A tryptophan on a helix of the target, endoribonuclease YbeY from Planctomycetaceae, marked this site, alongside hydrophobic strand residues and an acidic rim. The binder was a 70-residue minibinder. All structures and changes in binding described here were computed, not measured.

Target sequence: MPTSENDSIEIIDEQNVYKIDHACLLISINRILEHQQVAEAELSIVLLDNAAIHQWNRDTLEHDFPTDVITFALNDPDFPRGNNRLEGELLVSVEMAVQLSKEVGWAVEQECTLYVLHGILHLLGYDDLNEADQLKMRKKEREVLLHLGIHPNPQDDRWAGL

Starting binder: MATVKEVKRKLFRILLELEKILEDVQELEDPEVREELVEEVRALILAVARLIFPGGGAYHSRGRGGQRAR

Folding the sequences together gives this model.
Amino acid sequence: MPTSENDSIEIIDEQNVYKIDHACLLISINRILEHQQVAEAELSIVLLDNAAIHQWNRDTLEHDFPTDVITFALNDPDFPRGNNRLEGELLVSVEMAVQLSKEVGWAVEQECTLYVLHGILHLLGYDDLNEADQLKMRKKEREVLLHLGIHPNPQDDRWAGL
Amino acid sequence: MATVKEVKRKLFRILLELEKILEDVQELEDPEVREELVEEVRALILAVARLIFPGGGAYHSRGRGGQRAR
Repeated sequence: MPTSENDSIEIIDEQNVYKIDHACLLISINRILEHQQVAEAELSIVLLDNAAIHQWNRDTLEHDFPTDVITFALNDPDFPRGNNRLEGELLVSVEMAVQLSKEVGWAVEQECTLYVLHGILHLLGYDDLNEADQLKMRKKEREVLLHLGIHPNPQDDRWAGL
Repeated sequence: MATVKEVKRKLFRILLELEKILEDVQELEDPEVREELVEEVRALILAVARLIFPGGGAYHSRGRGGQRAR
């Protein structure tokens, strides 16, 4: 795939809560990037437990929210870039994915894919600061997941009203 | 030739290690040593984070996008 030739996607696994399938996650990430027409990506995906991501949130963001993903954009905002280049670091809580996947009824890897997708959409300029932006983000997340063949459980109310 | 992006990536790797050190420091038994090192390591974390993200360019998400209806 042309996007995989120019991509540098690294998974840095720093948690021991769940033995997550890195290859499955990488396949999903590459499919997301292809669907979004990203020509070149340099991404690090750091897999954490809840205590670690909470510490990151407190140490770097001044907030203490329950968090499934933190997204750090590495791009210089003053450098123009095409919509085809993506650079950033994603911190993903695998522990949160374990908890949520049990509640909503799908695989831990599928929940982690949603968290990574959320971070990628932030890097692409989507936002979720208000209700209207949250709706746009959630609609795009569903669109991409369905394109990947990932189907939310009908009982998962995160997708209600879309 | 080193680029700004390459330097920031290396600084991000340092930030990862500092967070791991902070986890270990919080497990120290001596409370006086523990509290002092927690404070100092957090100061280092903040300093490195500001080198990478001087304008605070991080985003985060809450689980379930806020609320779960039950």

At the start, binder helix 1 laid F12, L15, L16 and E19 against that tryptophan, W56, while its K5, R9, R13 and K20 paired with target glutamates. Helix 2 met target D59, and the binder's C-terminal loop ran along the target strand around T71. Each design was compared with the baseline, meaning the best design so far.

Basically, E19D/R64V/R68A pushed predicted binding far downward. Binder E19 had hydrogen-bonded to target Q55 and rested on W56, and loop residue R64 had lain against target L100 and R158; binder R68 had no lasting partner. Shorter side chains may have lost that reach, but the variant could not be placed reliably and no edit could be singled out.

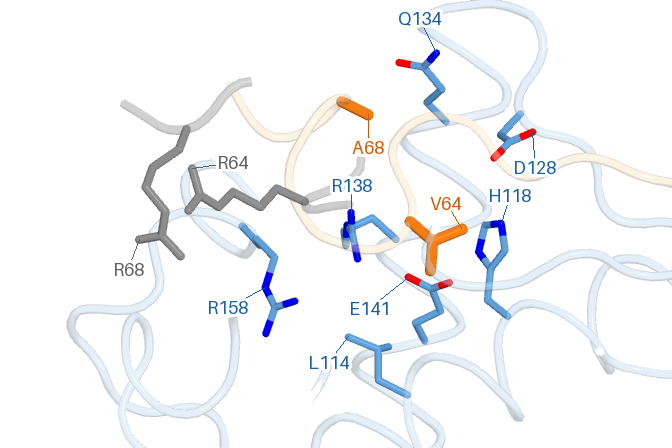
R64V and R68A, laid onto the earlier pose near target H118, R138 and R158, with old side chains gray, new ones orange and target residues blue. Only one of the repeated predictions is pictured each time, with dashes for its possible hydrogen bonds; the text counts only contacts that most of the models share.

According to the prediction, L16R made the binder no better or worse at holding the target. This helix 1 position still leaned on target V46 and W56, presumably because arginine's hydrocarbon stem could stand in for leucine. Nearby, binder R9 and R13 lost salt bridges to target E42 and E10. The edit was not kept.

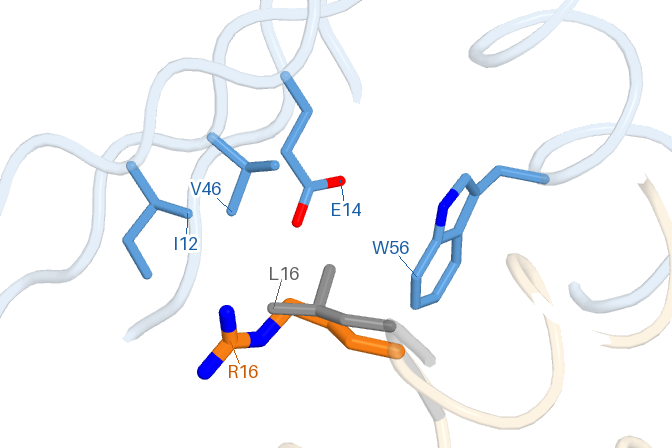
L16R beside target I12, E14, V46 and W56.

The R9E/R13S/E23D/R68K variant was expected to bind far less tightly than the baseline. On helix 1, R9 had paired with target E42, and R13 with target E10 and E89, whereas the other two positions had little contact. No dependable pose emerged, but removing both positive charges and facing an acid toward this acidic patch was a plausible cause.

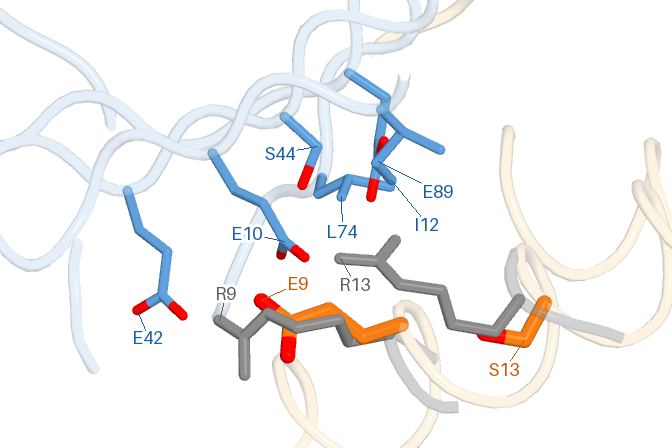
R13S and R9E near target E10, E42, S44 and E89.

E19W against the baseline, in predicted binding: advantage to the baseline. The binder's glutamate had fitted among target Q55, W56 and D59, despite sharing the charge of D59. The variant's placement was uncertain; a rigid indole may have been too bulky there, or missed the side-chain hydrogen bond to Q55.

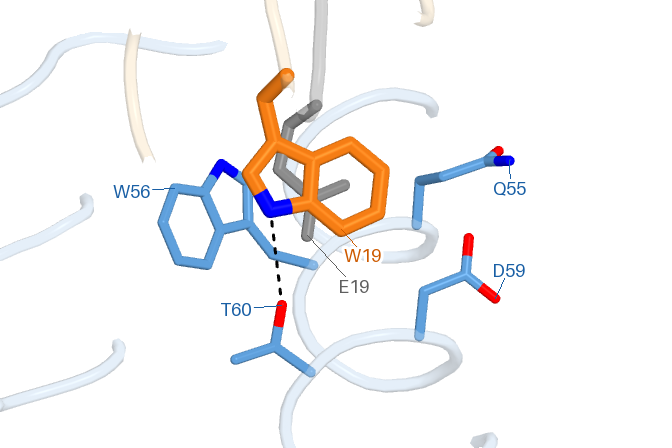
E19W among target Q55, W56, D59 and T60.

With R9Q/F12V/F53D/A69R swapped in, the binder ended up much weaker in the model. Binder F12 had nestled among target W56, F72, E89 and L91, with loop residue F53 also on F72, while binder A69 had no stable contact. Losing both rings and the R9 charge probably undermined the interface, though there was no trustworthy structure to confirm it.

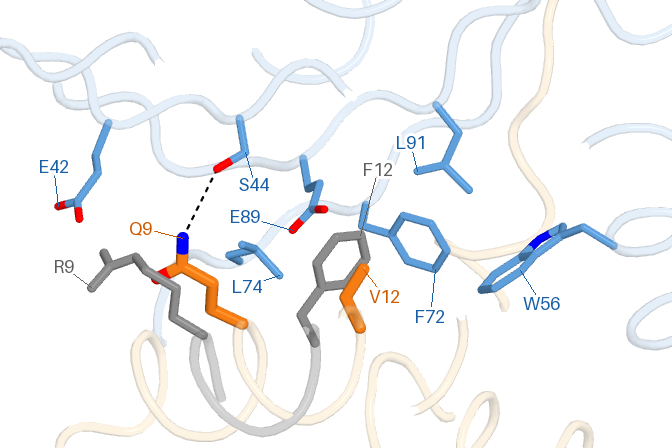
F12V and R9Q near target E42, W56, F72 and L91.

Basically, K5R/K20N/F53L left predicted binding where it was. On helix 1, R5 kept the salt bridges to target E42 and E87, and N20 replaced a salt bridge to target E14 with a hydrogen bond. In the loop, L53 still covered target F72 and also reached L61. Each replacement seemed to do roughly its predecessor's job, and the baseline stayed.

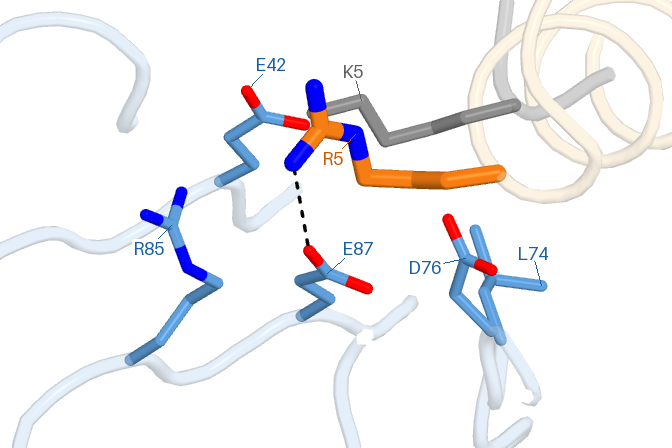
K5R beside target E42, R85 and E87.

According to the prediction, R70K left the binder's hold on the target about the same. The previously unattached terminal position gained a salt bridge to target D157, while binder R13 lost one to target E89. The two changes may have offset each other, and the edit was dropped.

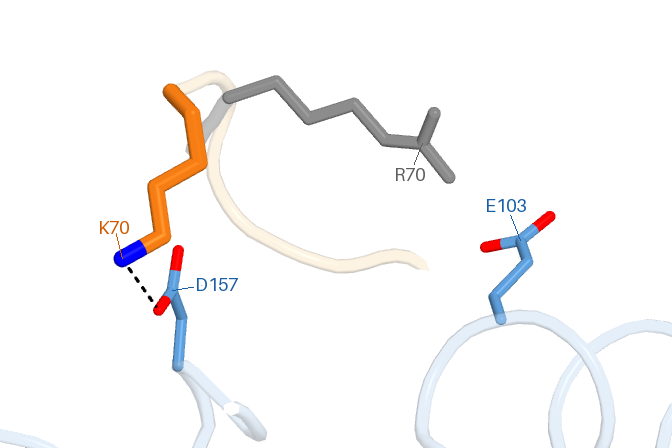
R70K near target E103 and D157.

The K20Q/A58T/R68Q variant was expected to bind less tightly than the baseline. It removed the helix 1 charge that paired with target E14 and put a branched side chain where loop residue A58 had touched target F72. Since an uncharged residue at binder position 20 had been tolerated earlier, T58 was a reasonable suspect, but the pose was too uncertain to tell.

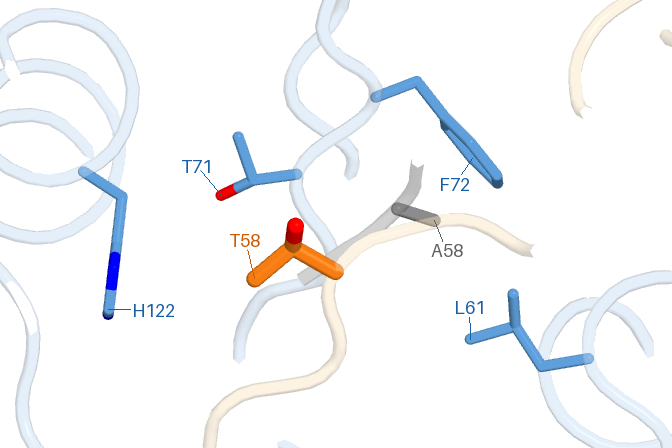
A58T near target L61, T71, F72 and H122.

E19M/A58G/H60W/R64E against the baseline, in predicted binding: advantage to the variant. Binder M19 lay on target Q55 and W56 without bringing a negative charge near D59. The pose shifted, and binder G58 exchanged alanine's contact with target F72 for a backbone hydrogen bond with A73. Binder H60 had faced target L61, F65 and I70; W60 instead lay on target T71, A73 and H122, taking over the backbone bond to T71 from binder Y59, which moved onto target L61 and F72. Binder E64 only grazed target P66, away from the arginine's former partners. The loop's new alignment along the strand and the relief of repulsion could both have helped. All four edits were carried forward.

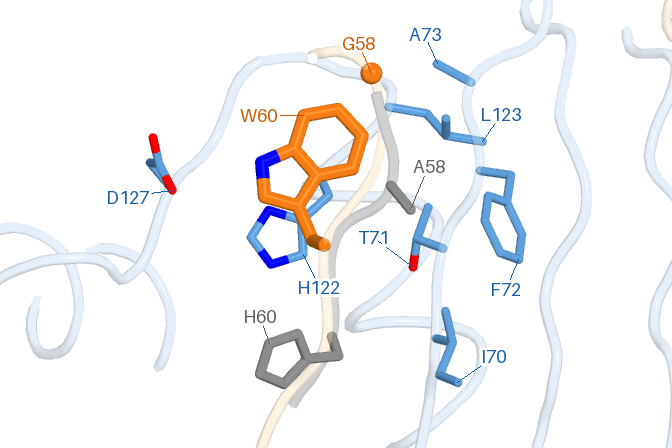
H60W and A58G along target T71, F72, A73 and H122.

With I45H/F53L/G65I swapped in, the modelled binder ended up far weaker. In a shifted pose, helix 2 position 45 moved from target D59 to W56, and the formerly free loop position 65 met target Y115. Binder L53 stayed on target F72 and had been tolerated before, so suspicion fell on the polar histidine or the loss of glycine's flexibility.

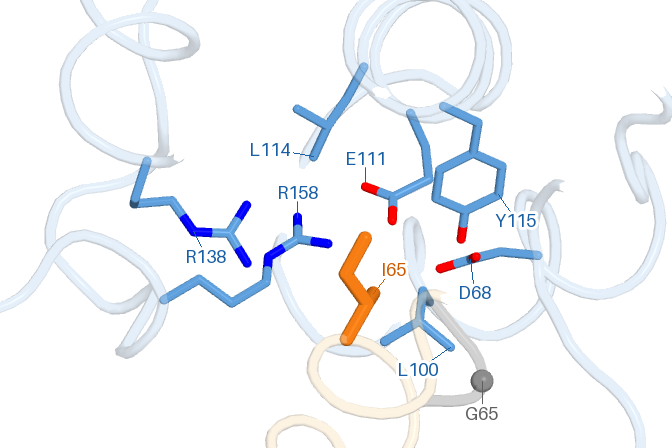
G65I near target L100, L114 and Y115, with the old binder laid onto the new pose.

Basically, K20H/G58M/S61L/Q67S pushed computed binding downward. Binder H20 held target E14 by a hydrogen bond in place of a salt bridge. In the loop, M58 lost the backbone bond to target A73, L61 left target N57 for D68, Y115 and H118, and S67 lost a hydrogen bond to target R138. The pose moved and binder Y59 came off target L61 and F72, suggesting that larger side chains had disturbed the loop's alignment.

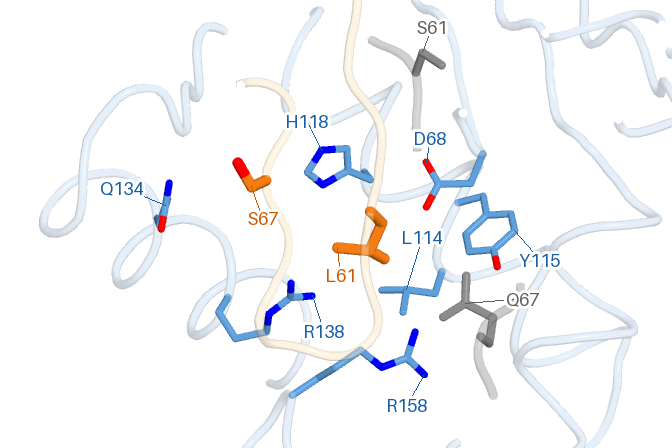
S61L and Q67S near target D68, Y115, H118 and R138, with the old binder laid onto the new pose.

According to the prediction, L15A/L16R/Y59W/G66S made the binder neither better nor worse at holding the target. On helix 1, A15 still touched target W56, and R16 added a salt bridge to target E14 as binder R13 lost its own to target E10. In the loop, W59 kept target L61 and F72 and added T60, while S66 stayed free. Gains and losses apparently balanced, and nothing was kept.

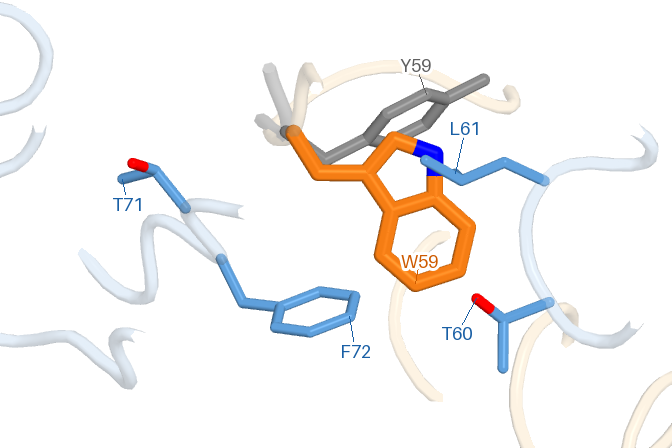
Y59W beside target T60, L61, T71 and F72.

The R42A/I45M/F53I/G58Y variant was predicted to bind less tightly than the baseline. Binder A42 gave up helix 2's salt bridge to target D59, while binder M45 and I53 retained their positions' partners. Binder Y58 lay on target L61 and F72 but lost the backbone bond to A73 as the pose shifted. This again hinted that glycine suited position 58, without isolating it.

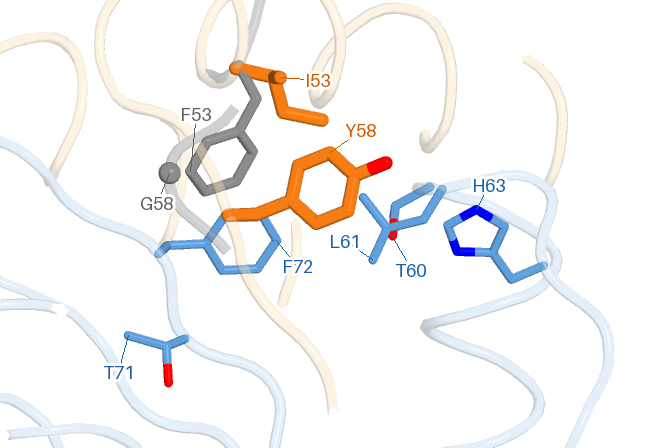
G58Y and F53I near target T60, L61 and F72, with the old binder laid onto the new pose.

R42Q/F53I/R68K/R70Y against the baseline, in predicted binding: a tie. Binder Q42 and K68 lost salt bridges to target D59 and to D156 and D157, respectively, and binder Y70 merely brushed the surface. Binder I53 stayed on target F72, and binder W60 gained a hydrogen bond to target H122. Those salt bridges thus appeared dispensable in this combination. The baseline stood.

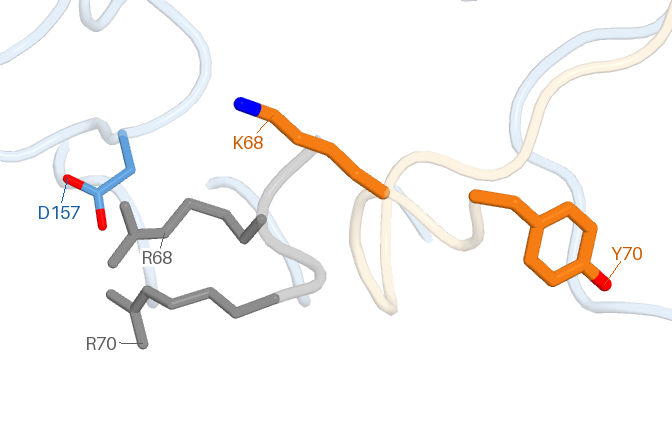
R68K and R70Y with target D157, the old binder laid onto the new pose.

With L15I/L22F/R42E swapped in, the binder came out weaker in the prediction. On helix 1, I15 and F22 kept the contacts with target W56 and Q55. Binder E42 hydrogen-bonded to target Q55 but set a negative charge beside target D59. Given that neutral glutamine had been tolerated there, repulsion was a likelier explanation than the missing salt bridge alone.

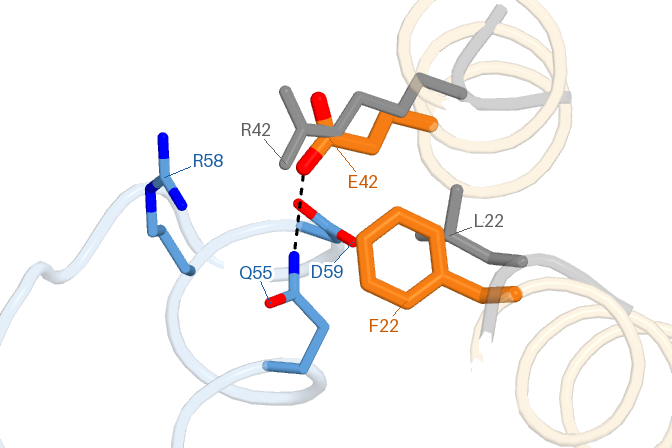
R42E and L22F beside target Q55, R58 and D59.

Basically, M19L/L46K/Q67N moved predicted binding downward. Binder L19 kept target W56 but lost Q55, and helix 2 position 46 still only skimmed target D59. In the loop, N67 traded the hydrogen bond to target R138 for contact with M96, while binder S61 and R62 lost polar links to target N57, T67 and D68. Either leucine's shorter reach or the loosened loop could have been responsible.

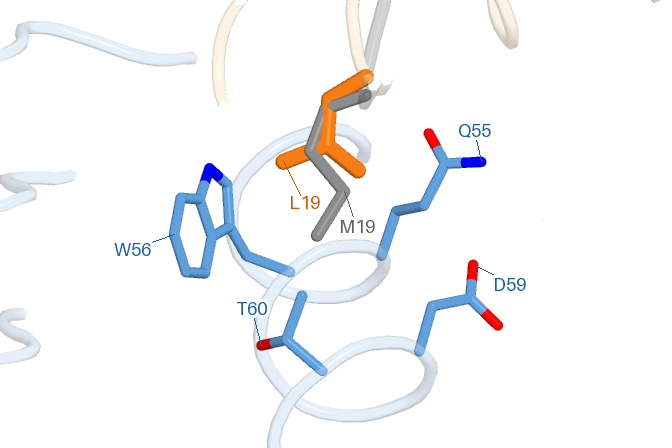
M19L among target Q55, W56, D59 and T60.

According to the prediction, L16I/I45M/Q67I made the binder worse at holding the target. Binder I16 remained on target V46 and W56, and binder M45 touched target T60 as well as D59. Binder I67 could not make glutamine's side-chain hydrogen bond and left target R138 for P66, while binder R62 lost a hydrogen bond to target H118. These mixed changes did not clearly explain the decline.

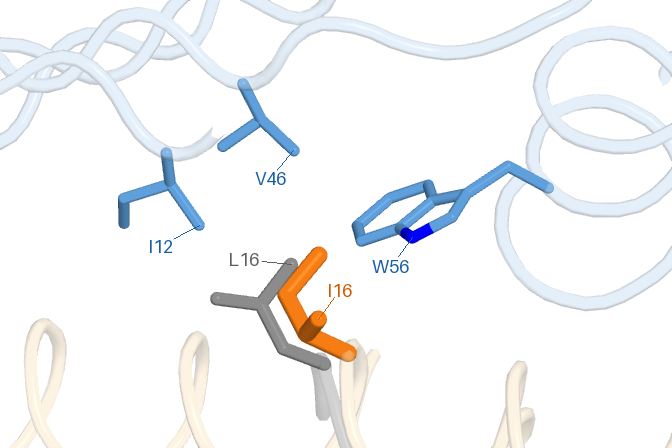
L16I beside target I12, V46 and W56.

The A49F variant was expected to bind more tightly than the baseline. Alanine on helix 2 had reached only target T60, whereas phenylalanine spanned T60, L61 and F72. The ring probably filled a hydrophobic gap between the target's helix and strand. As a lone edit it could be credited with the gain, and it was carried forward.

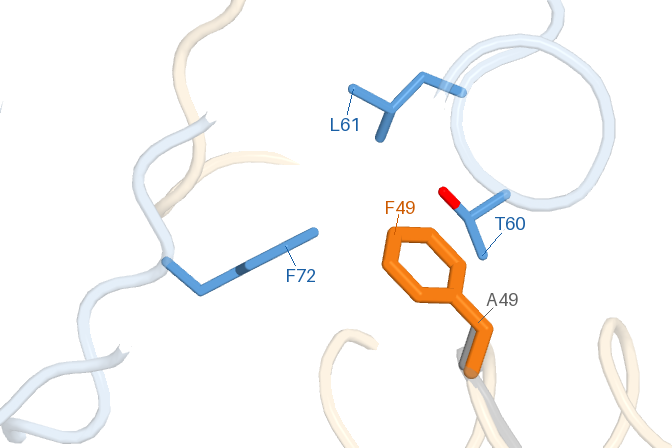
A49F beside target T60, L61 and F72.

L16R/E23R/S61A against the baseline, in predicted binding: advantage to the variant. Binder R16 kept target V46 and W56 and took over the E89 salt bridge from binder R13, which also lost its links to target E10 and S44. Binder E23 had hardly reached the target, but R23 paired with target D49. In the loop, A61 stayed on target I70 without serine's hydrogen bond to N57. Because L16R alone had been neutral earlier, the new D49 pairing was an attractive, though untested, explanation. All three edits were kept.

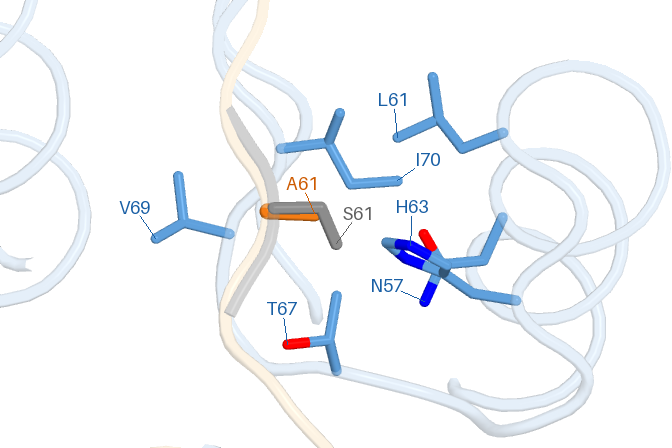
S61A near target N57, L61, V69 and I70.

That design was the best overall, carrying L16R/E19M/E23R/A49F/A58G/H60W/S61A/R64E, and it was predicted to bind far better than the start, with a confidently modelled interface.

Final binder: MATVKEVKRKLFRILRELMKILRDVQELEDPEVREELVEEVRALILAVFRLIFPGGGGYWARGEGGQRAR

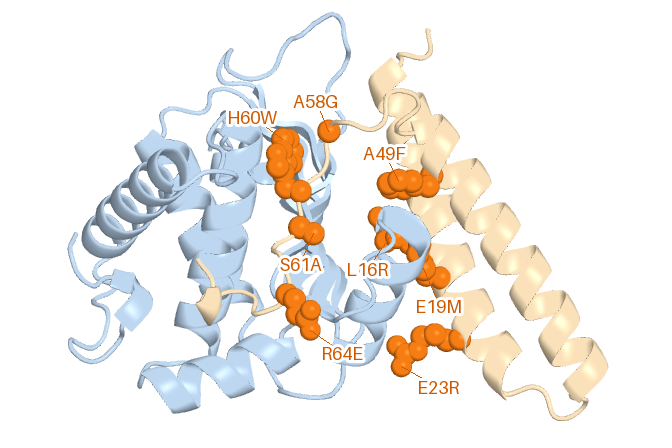
The whole final complex, with the target pale blue, the binder pale orange and side chains that differ from the start as orange spheres.

The predictions favored a binder that covered target W56, L61 and F72 with nonpolar side chains: F12 and a flexible M19 on helix 1, F49 on helix 2, and, in the loop, a hydrophobic residue at 53 and an aromatic one at 59. Binder position 16 accepted leucine or arginine. Around that core they favored positive charges at binder positions 5, 9, 20 and 23, and at 13 or 16, facing target E87, E42, E14, D49 and E89, although asparagine was tolerated at 20. The loop did best with G58 and W60 pairing their backbones with target A73 and T71.

Among the gains, only F49 was isolated, and most warnings likewise came from grouped edits. With that caution, the predictions argued against acids at binder positions 9 and 42, tryptophan at 19, larger residues at 58, and stripping hydrophobic bulk from 12 and 53. Salt bridges from the binder's last few residues came and went with little predicted effect.